The target was a DUF4442 domain-containing protein from Flavobacteriales.

Target sequence: MSNYKYRIFMLFKLPAAWLMGVKVSMINNSSCICTLKYRWINQNPFKSIFWAAQGMAAEFATGVLLMREIELSNKNISMLLVDLEGNFTKKAIGKISFKCDKGLMIKEEVSSLNSQKTKSTIWIDSIGIDETGQEVSKFKFNWSILLKK

Starting binder sequence: GVEELEAELEELVEELDDEVDEAAKAVVRKARASGGGEGFAELMREVAELVAELYRIARKIYNTDEEDGLADVIAQLRAFIEKIRAFNQ

In silico complex, binder last:
């Protein structure tokens, strides 16, 4: 899927993320980078990117890899975010890249689901890096997946 | 070809994103200037029409993979970006 089609997907399915400016800049079998630029609409009162806007970009980088692996598995698997953690270490200014590089781990966990193991929960990291190469935030998302029958 | 047109779409989507950010600011500025009542109602109708057009064009882009169709949606997107730019004035 071309990157602009992920932008359109967000407009229809995740309009809040679309409005905040979340974009997919790279996606392959192992990783995804979602970007977010500082804009008036996504600011906090301190002239940096609002934590929840950062969370949207970070979460999508993990969720799109999971959705992709579920689709590729041809298994009837549901997914639900059940917990999250966030650490903020630098003001998020300019363009922030949120990377998840856990695609192999996700594929292995999805592949592990069968009639004898129908449920799993996994923590998946997404790290926000600014244009200087410094970490501004780190998110962990706990996804619950369930093989349905 | 199709690859060239898709690269052009990527660029236009970037332009659209920039104009949407300016539109959010323009809505606040215009709302303050409206004095309430009918002026504000007219502004909200304008915004609703822009949102409706955005979704209409987005649906066409999402469902189009052929060269003639891509050229058509590119033209429509360019016209829409200019419409937002005019609104942002």

Every structure here, and every gain, loss or tie, was computed rather than measured.

The first step, L16V/D17N/Y55M, ranked far worse than the starting design, which was retained. In the binder's first helix, Asp17 had formed salt bridges with the target's Arg7 and Lys23; neutral Asn17 offered only hydrogen bonds, to Arg7 and Arg39. Neighbouring Val16 rested against target Trp18. In the second helix, Met55 still touched target Leu11 and Phe12 but lacked the tyrosine's hydrogen bond to the Leu11 backbone. Removing an acid from such basic surroundings was a plausible cost, though no change was tested alone.

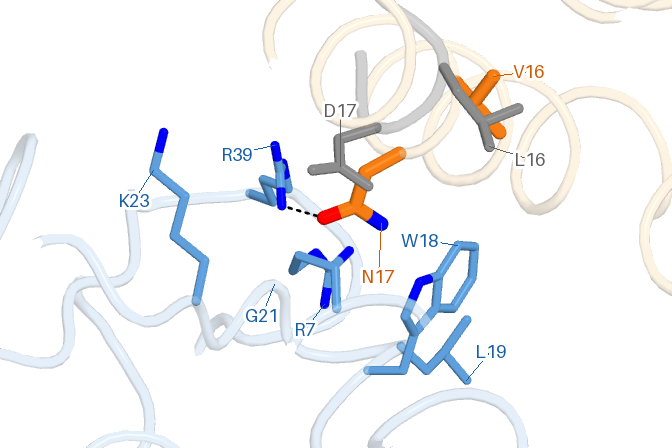
D17N and L16V near target Arg7, Trp18, Lys23 and Arg39, with old side chains in gray, new ones in orange and target residues in blue. Here and below, any dashes link polar atoms that lie close in one sampled model; some don't hold up in repeat predictions, and the text doesn't count them.

The predicted effect of A24Q/V28A was negative, and the pair was dropped. Both positions, late in the first helix, had leaned on Trp40 in a target loop. Ala28 kept that contact, but the longer Gln24 left the tryptophan for target Ile41 and a hydrogen bond to the backbone of target Leu19. A small nonpolar side chain may have fitted the ring better.

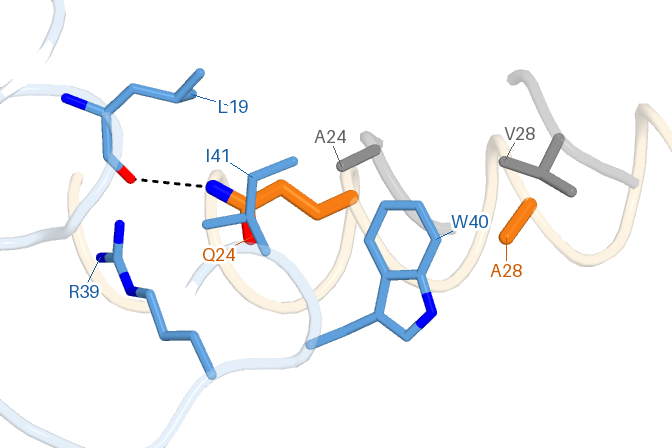
A24Q and V28A with target Leu19, Trp40 and Ile41.

E14M/Y55F also left the starting design in place, ranking far worse. Binder Glu14, midway along the first helix, had lain against target Lys23 and paired with its charge, whereas methionine found no lasting partner. Phe55 preserved the nonpolar contacts with target Leu11 and Phe12 but had no hydroxyl for the backbone hydrogen bond. The lost salt bridge was a likely contributor.

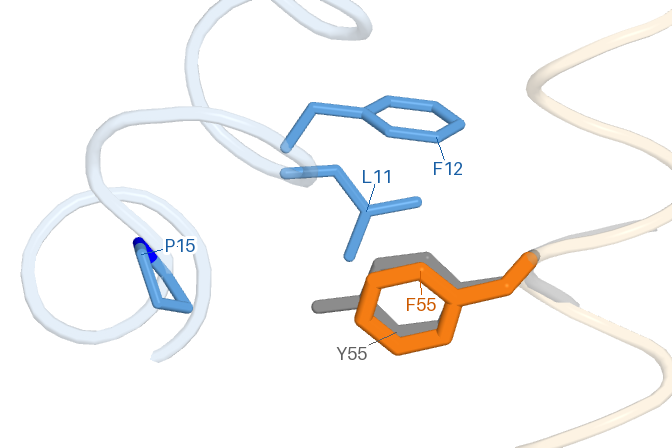
Y55F beside target Leu11, Phe12 and Pro15.

With E10D/V13F/V51F the design ranked better, and all three changes were carried forward. Binder Val13 had touched only Arg7, but Phe13 spread across Tyr4, Arg7 and Ile8 of the target's first helix. The shorter Asp10 kept a hydrogen bond to the backbone of target Tyr4 while giving up the glutamate's other contacts with Asn3 and Tyr4. Position 51, in the second helix, had no steady partner before or after. Wider coverage by the ring at 13 was the most visible explanation, although its share could not be separated.

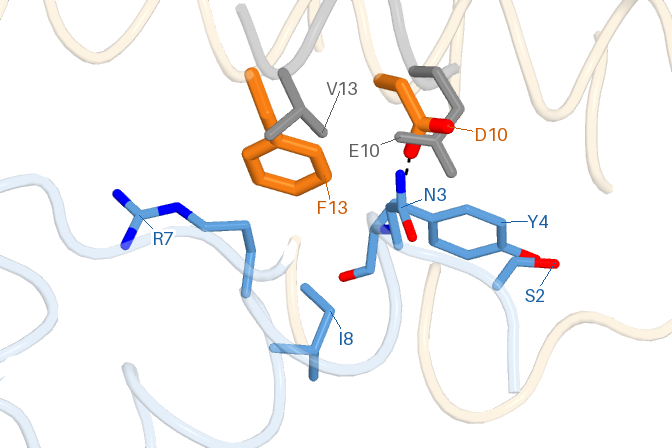
V13F and E10D with target Asn3, Tyr4, Arg7 and Ile8.

E6K/D21E/A58Y had a strongly negative predicted effect and was discarded. In the first helix, Lys6 retained the contacts with target Ser2 and Tyr4, and Glu21, like the aspartate, touched target Arg39 and Trp40 and hydrogen-bonded to the backbone of Trp40 and Ile41. In the second helix, the bulky Tyr58 traded target Phe12 for Ile8, Leu11 and Trp18. Binder Asp10, Phe13 and Ala24 each lost a contact, suggesting that the larger side chains had disturbed the fit.

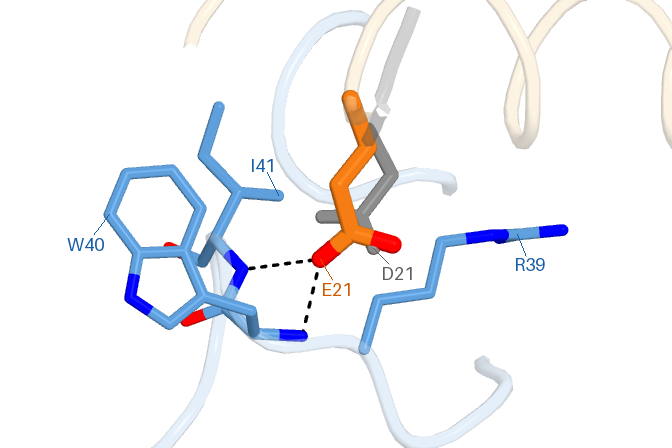
D21E against target Arg39, Trp40 and Ile41.

The ranking was essentially unchanged by E6K/A7E/R32A, which was not adopted. Binder Lys6 stayed on target Tyr4 but lost the hydrogen bond to Ser2, while positions 7 and 32 of the same helix had no steady target contact in either form. Charge reversal at 6 thus appeared tolerable, making it a less likely cause of the previous setback.

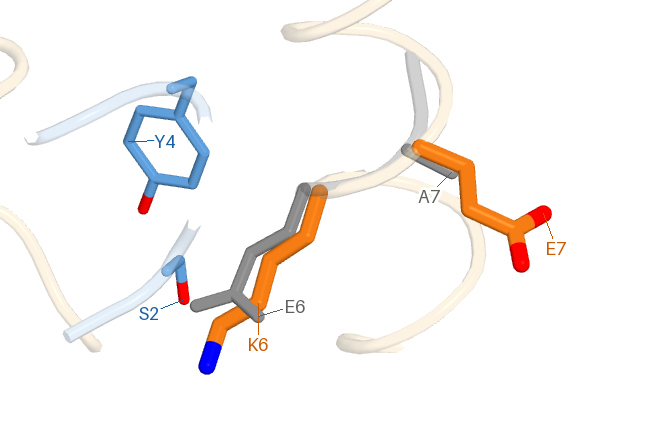
E6K and A7E near target Ser2 and Tyr4.

E6A/E14L ranked worse than the best design so far and was set aside. Binder Ala6 still touched target Tyr4, without bonding to Ser2. Leu14 lay against target Lys23 but could not replace the salt bridges that Glu14 had by then made with both Lys23 and Arg39. Since the Ser2 bond had just been lost harmlessly, the missing charge at 14 was the likelier cause.

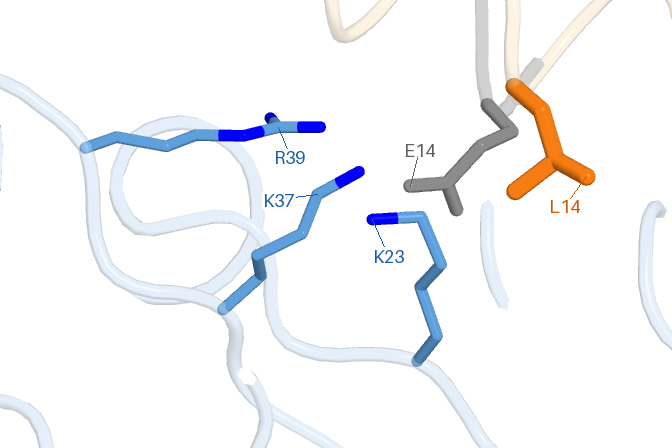
E14L among target Lys23, Lys37 and Arg39.

For L9F/L54V the predicted effect was neutral, and neither change was kept. Phe9 in the first helix took over the leucine's contact with target Tyr4, and Val54 in the second still reached target Leu11 and Trp18. Nearby contacts shifted, with binder Phe13 leaving target Ile8 and binder Leu5 meeting Tyr4. Both sites seemed to accept these exchanges of one hydrophobic residue for another.

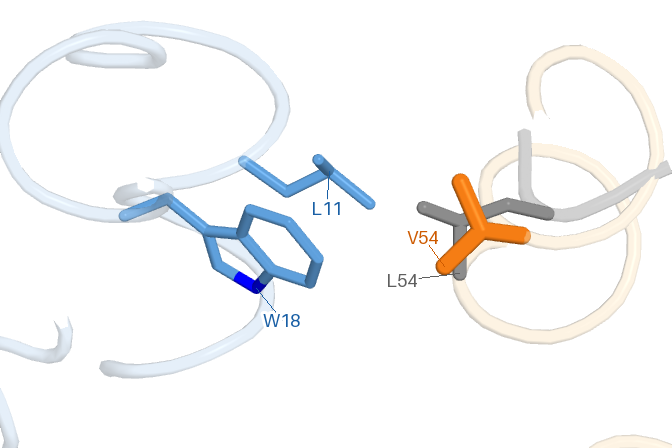
L54V facing target Leu11 and Trp18.

The combination E14H/A24G/L54F was rejected after ranking far worse. Binder His14 lost the salt bridges to target Lys23 and Arg39, and Gly24 lacked the methyl group that had touched target Trp40; glycine also tends to destabilize a helix. Phe54 still met target Leu11 and Trp18, but binder Val20 lost its contact with Trp18, perhaps through crowding. Any of the three could have contributed.

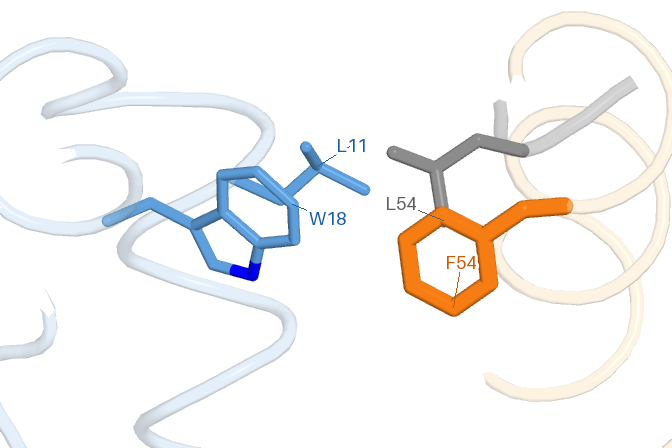
L54F with target Leu11 and Trp18.

A negative predicted effect followed E14M/D17S, so the best design so far stood. Two acids on successive turns of the first helix were removed together. Met14 had no steady contact, and Ser17 made a hydrogen bond to target Lys23 where the aspartate had paired with both Arg7 and Lys23. Binder Asp21 also lost its hold on target Trp40 and Ile41. This basic patch apparently needed charged partners.

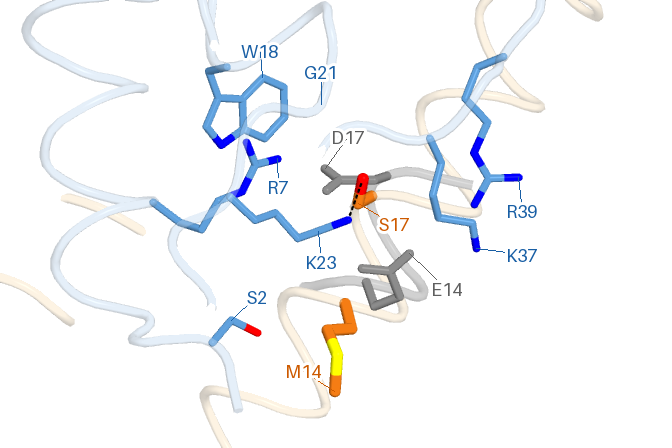
D17S and E14M with target Arg7, Lys23, Lys37 and Arg39.

Y55K/E66P ranked better and became part of the best design so far. Binder Lys55 kept contact with target Phe12, presumably through its aliphatic stem, but gave up both the contact and the backbone hydrogen bond with Leu11. Pro66, in the loop after the second helix, only grazed target Tyr4, where glutamate had had no steady partner. Binder Phe51, Ala58 and Tyr62 gained contacts with target Leu11, Ile8 and Lys5, respectively. The second helix may have settled more closely, though neither change could be credited alone. The tyrosine's hydrogen bond was evidently dispensable here, so its loss was a poor explanation for the earlier results with Met55 and Phe55.

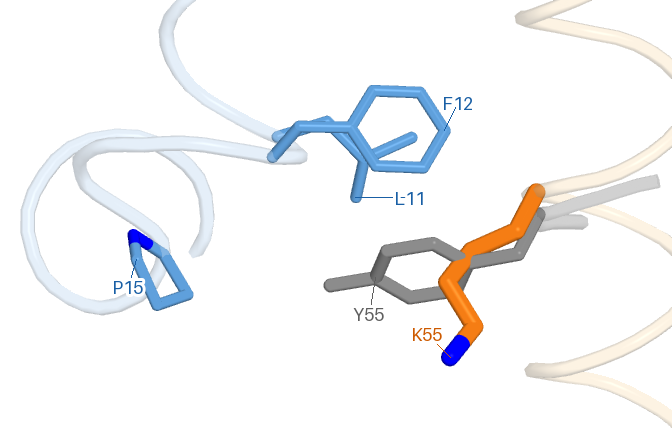
Y55K next to target Leu11, Phe12 and Pro15.

E6D/L54D/P66T produced a large negative predicted effect and went no further. Binder Asp6 reproduced the glutamate's contacts with target Ser2 and Tyr4, and Thr66 lost only a marginal one. Asp54, however, left target Leu11 and placed a carboxylate against Trp18. Since valine had been tolerated there, the cost of putting a charge on this hydrophobic surface was the leading suspect.

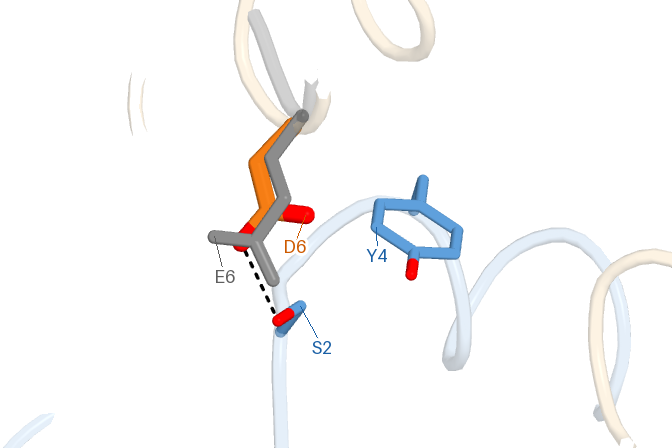
E6D beside target Ser2 and Tyr4.

The binder ranked worse with L16D/K25E, and both first-helix changes were abandoned. Leu16 had only brushed target Trp18; Asp16 instead formed salt bridges with target Arg7 and Lys23. Meanwhile binder Glu14 lost its own bridges to Lys23 and Arg39, and Glu25 did not maintain the lysine's contact with target Trp40. The added acid seemed to displace an existing pairing rather than supplement it.

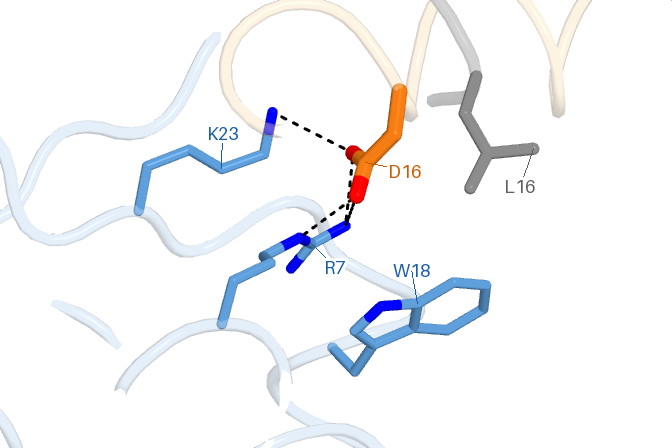
L16D with target Arg7, Trp18 and Lys23.

Trimming two side chains in D21A/Y62A had a negative predicted effect, and the pair was not retained. Binder Ala21 still touched target Arg39 but lost Trp40 and the hydrogen bonds to the backbone of Trp40 and Ile41. At the end of the second helix, Ala62 scarcely reached target Ile8, where tyrosine had covered both Lys5 and Ile8. Either loss could have accounted for the result.

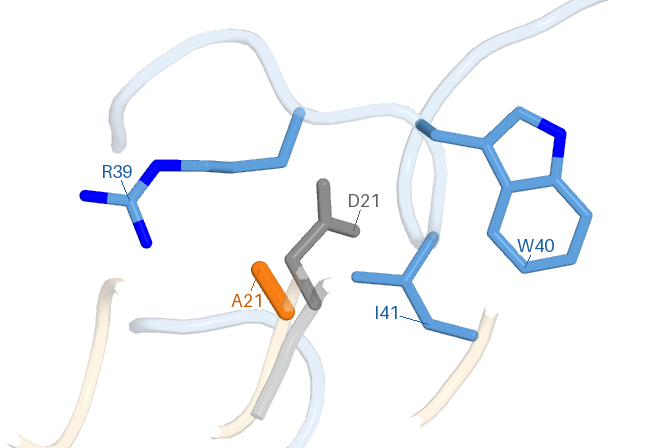
D21A near target Arg39, Trp40 and Ile41.

F13Y/R59G/Y62K ranked far worse than the best design so far, which remained in place. Binder Tyr13 held target Tyr4 and Arg7 but not Ile8. Gly59 nearly lost target Phe12, against which the arginine had lain, and Lys62 kept target Ile8 but left Lys5, whose charge it shared. Binder Ala58 also parted from Ile8. Thinner coverage of the target's first helix, along with a glycine in the binder's second, plausibly explained the decline.

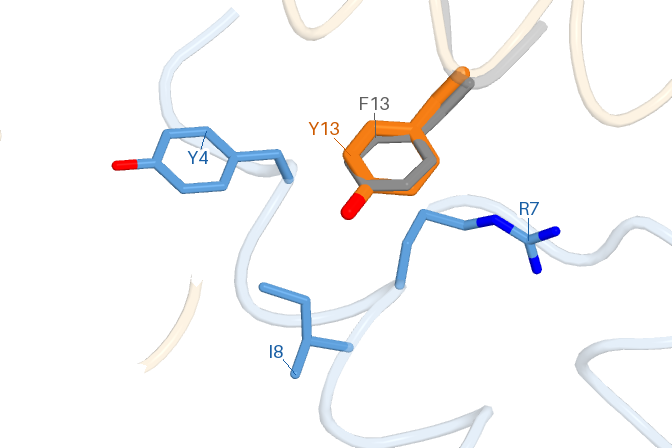
F13Y against target Tyr4, Arg7 and Ile8.

The predicted effect of E6M/D10L/D21Q was strongly negative, ruling it out. Binder Met6 and Leu10 both rested on target Tyr4, although the hydrogen bond from position 6 to Ser2 disappeared. Gln21 touched target Arg39, Trp40 and Ile41 and kept the backbone bond to Trp40, but not that to Ile41. Three acids had been removed opposite a basic target, which may have mattered; the individual contacts did not account for so large a fall.

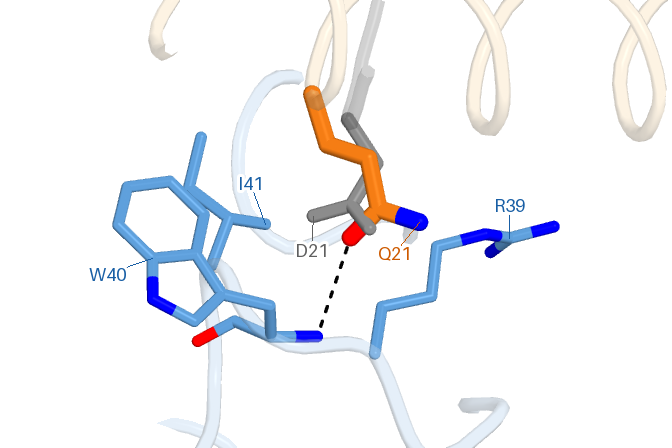
D21Q with target Arg39, Trp40 and Ile41.

F13L/D21Y/V28I was likewise discarded, having ranked far worse. Binder Leu13 fell short of target Ile8, and Ile28 lost the valine's faint contact with target Trp40. Tyr21 touched target Leu19, Arg39 and Ile41, but hydrogen-bonded to the backbone of Leu19 and Gly21 instead of Trp40 and Ile41. A large ring probably could not sit against this loop as the short aspartate had.

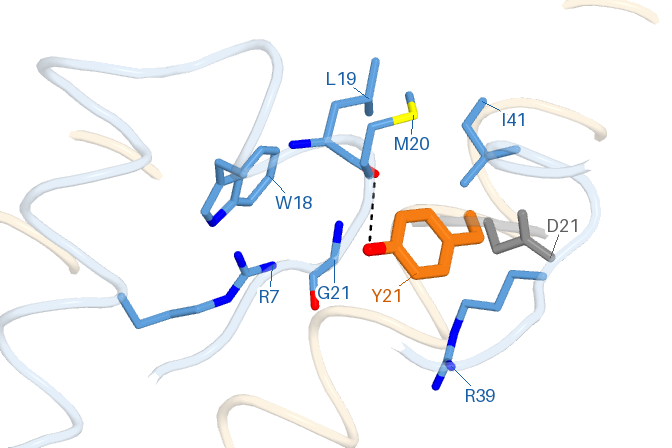
D21Y among target Leu19, Gly21, Arg39 and Ile41.

A24V/I61V ranked worse and was not carried forward. Binder Val24 still touched target Trp40, and Val61 in the second helix still met target Tyr4 and Ile8. Binder Asp21, however, lost its contact and backbone bond with Trp40, and Glu14 its salt bridge with target Arg39. The branched side chain at 24 may have nudged the target loop away, though a looser fit at 61 was also possible.

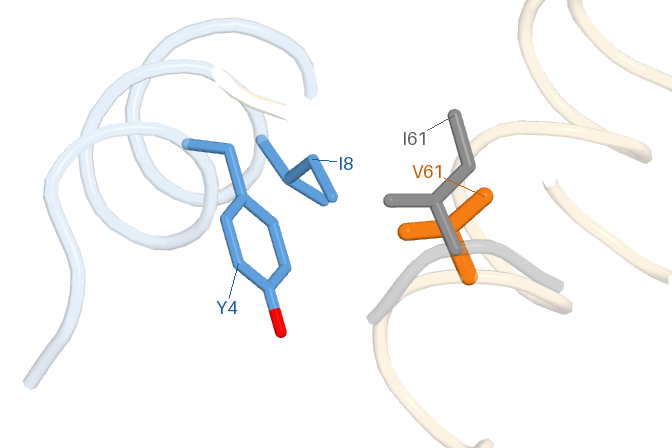
I61V beside target Tyr4 and Ile8.

The best design overall carried E10D/V13F/V51F/Y55K/E66P. It ranked far better than the starting design, and its interface was predicted with confidence.

Final binder sequence: GVEELEAELDELFEELDDEVDEAAKAVVRKARASGGGEGFAELMREVAELFAELKRIARKIYNTDPEDGLADVIAQLRAFIEKIRAFNQ

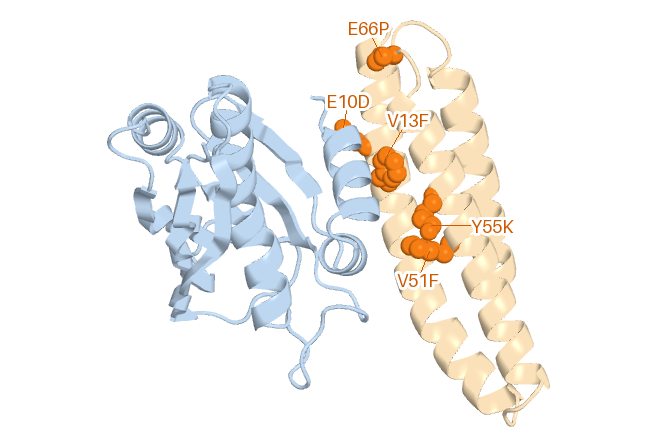
The whole final complex, with the target in pale blue, the binder in pale orange and the side chains that differ from the start as orange spheres.

The predictions favored a binder that met three neighbouring surfaces, although the grouping of changes left each position's role an inference. The first was the largely hydrophobic face formed by target Tyr4, Ile8, Leu11, Phe12 and Trp18. It was covered by the binder's Phe13, Phe51 and Tyr62, the aliphatic Leu9, Val20, Leu54 and Ile61, a small Ala58, and the long side chains of Lys55 and Arg59. Phenylalanine was the favored residue at 13, and a medium-sized aliphatic residue at 54.

The second was the basic patch of target Arg7, Lys23, Lys37 and Arg39, which called for the binder's acidic Glu14, Asp17 and Asp18; every design that replaced Glu14 or Asp17 ranked worse. The third was the target's Trp40–Ile41 loop, best served by a short Asp21 bonding to its backbone, with Ala24 and Lys25 against the tryptophan. Binder position 6, at the edge, appeared more permissive.

The predictions argued against neutralizing the central acids or crowding in another at 16, against a charge or a large ring at 54, against glycine or added bulk at 24 and added bulk at 21 or 58, and against stripping back the side chains at 59 and 62. New contacts often came at the expense of neighbouring ones, and the favored designs extended their hydrophobic coverage while keeping the central salt bridges intact.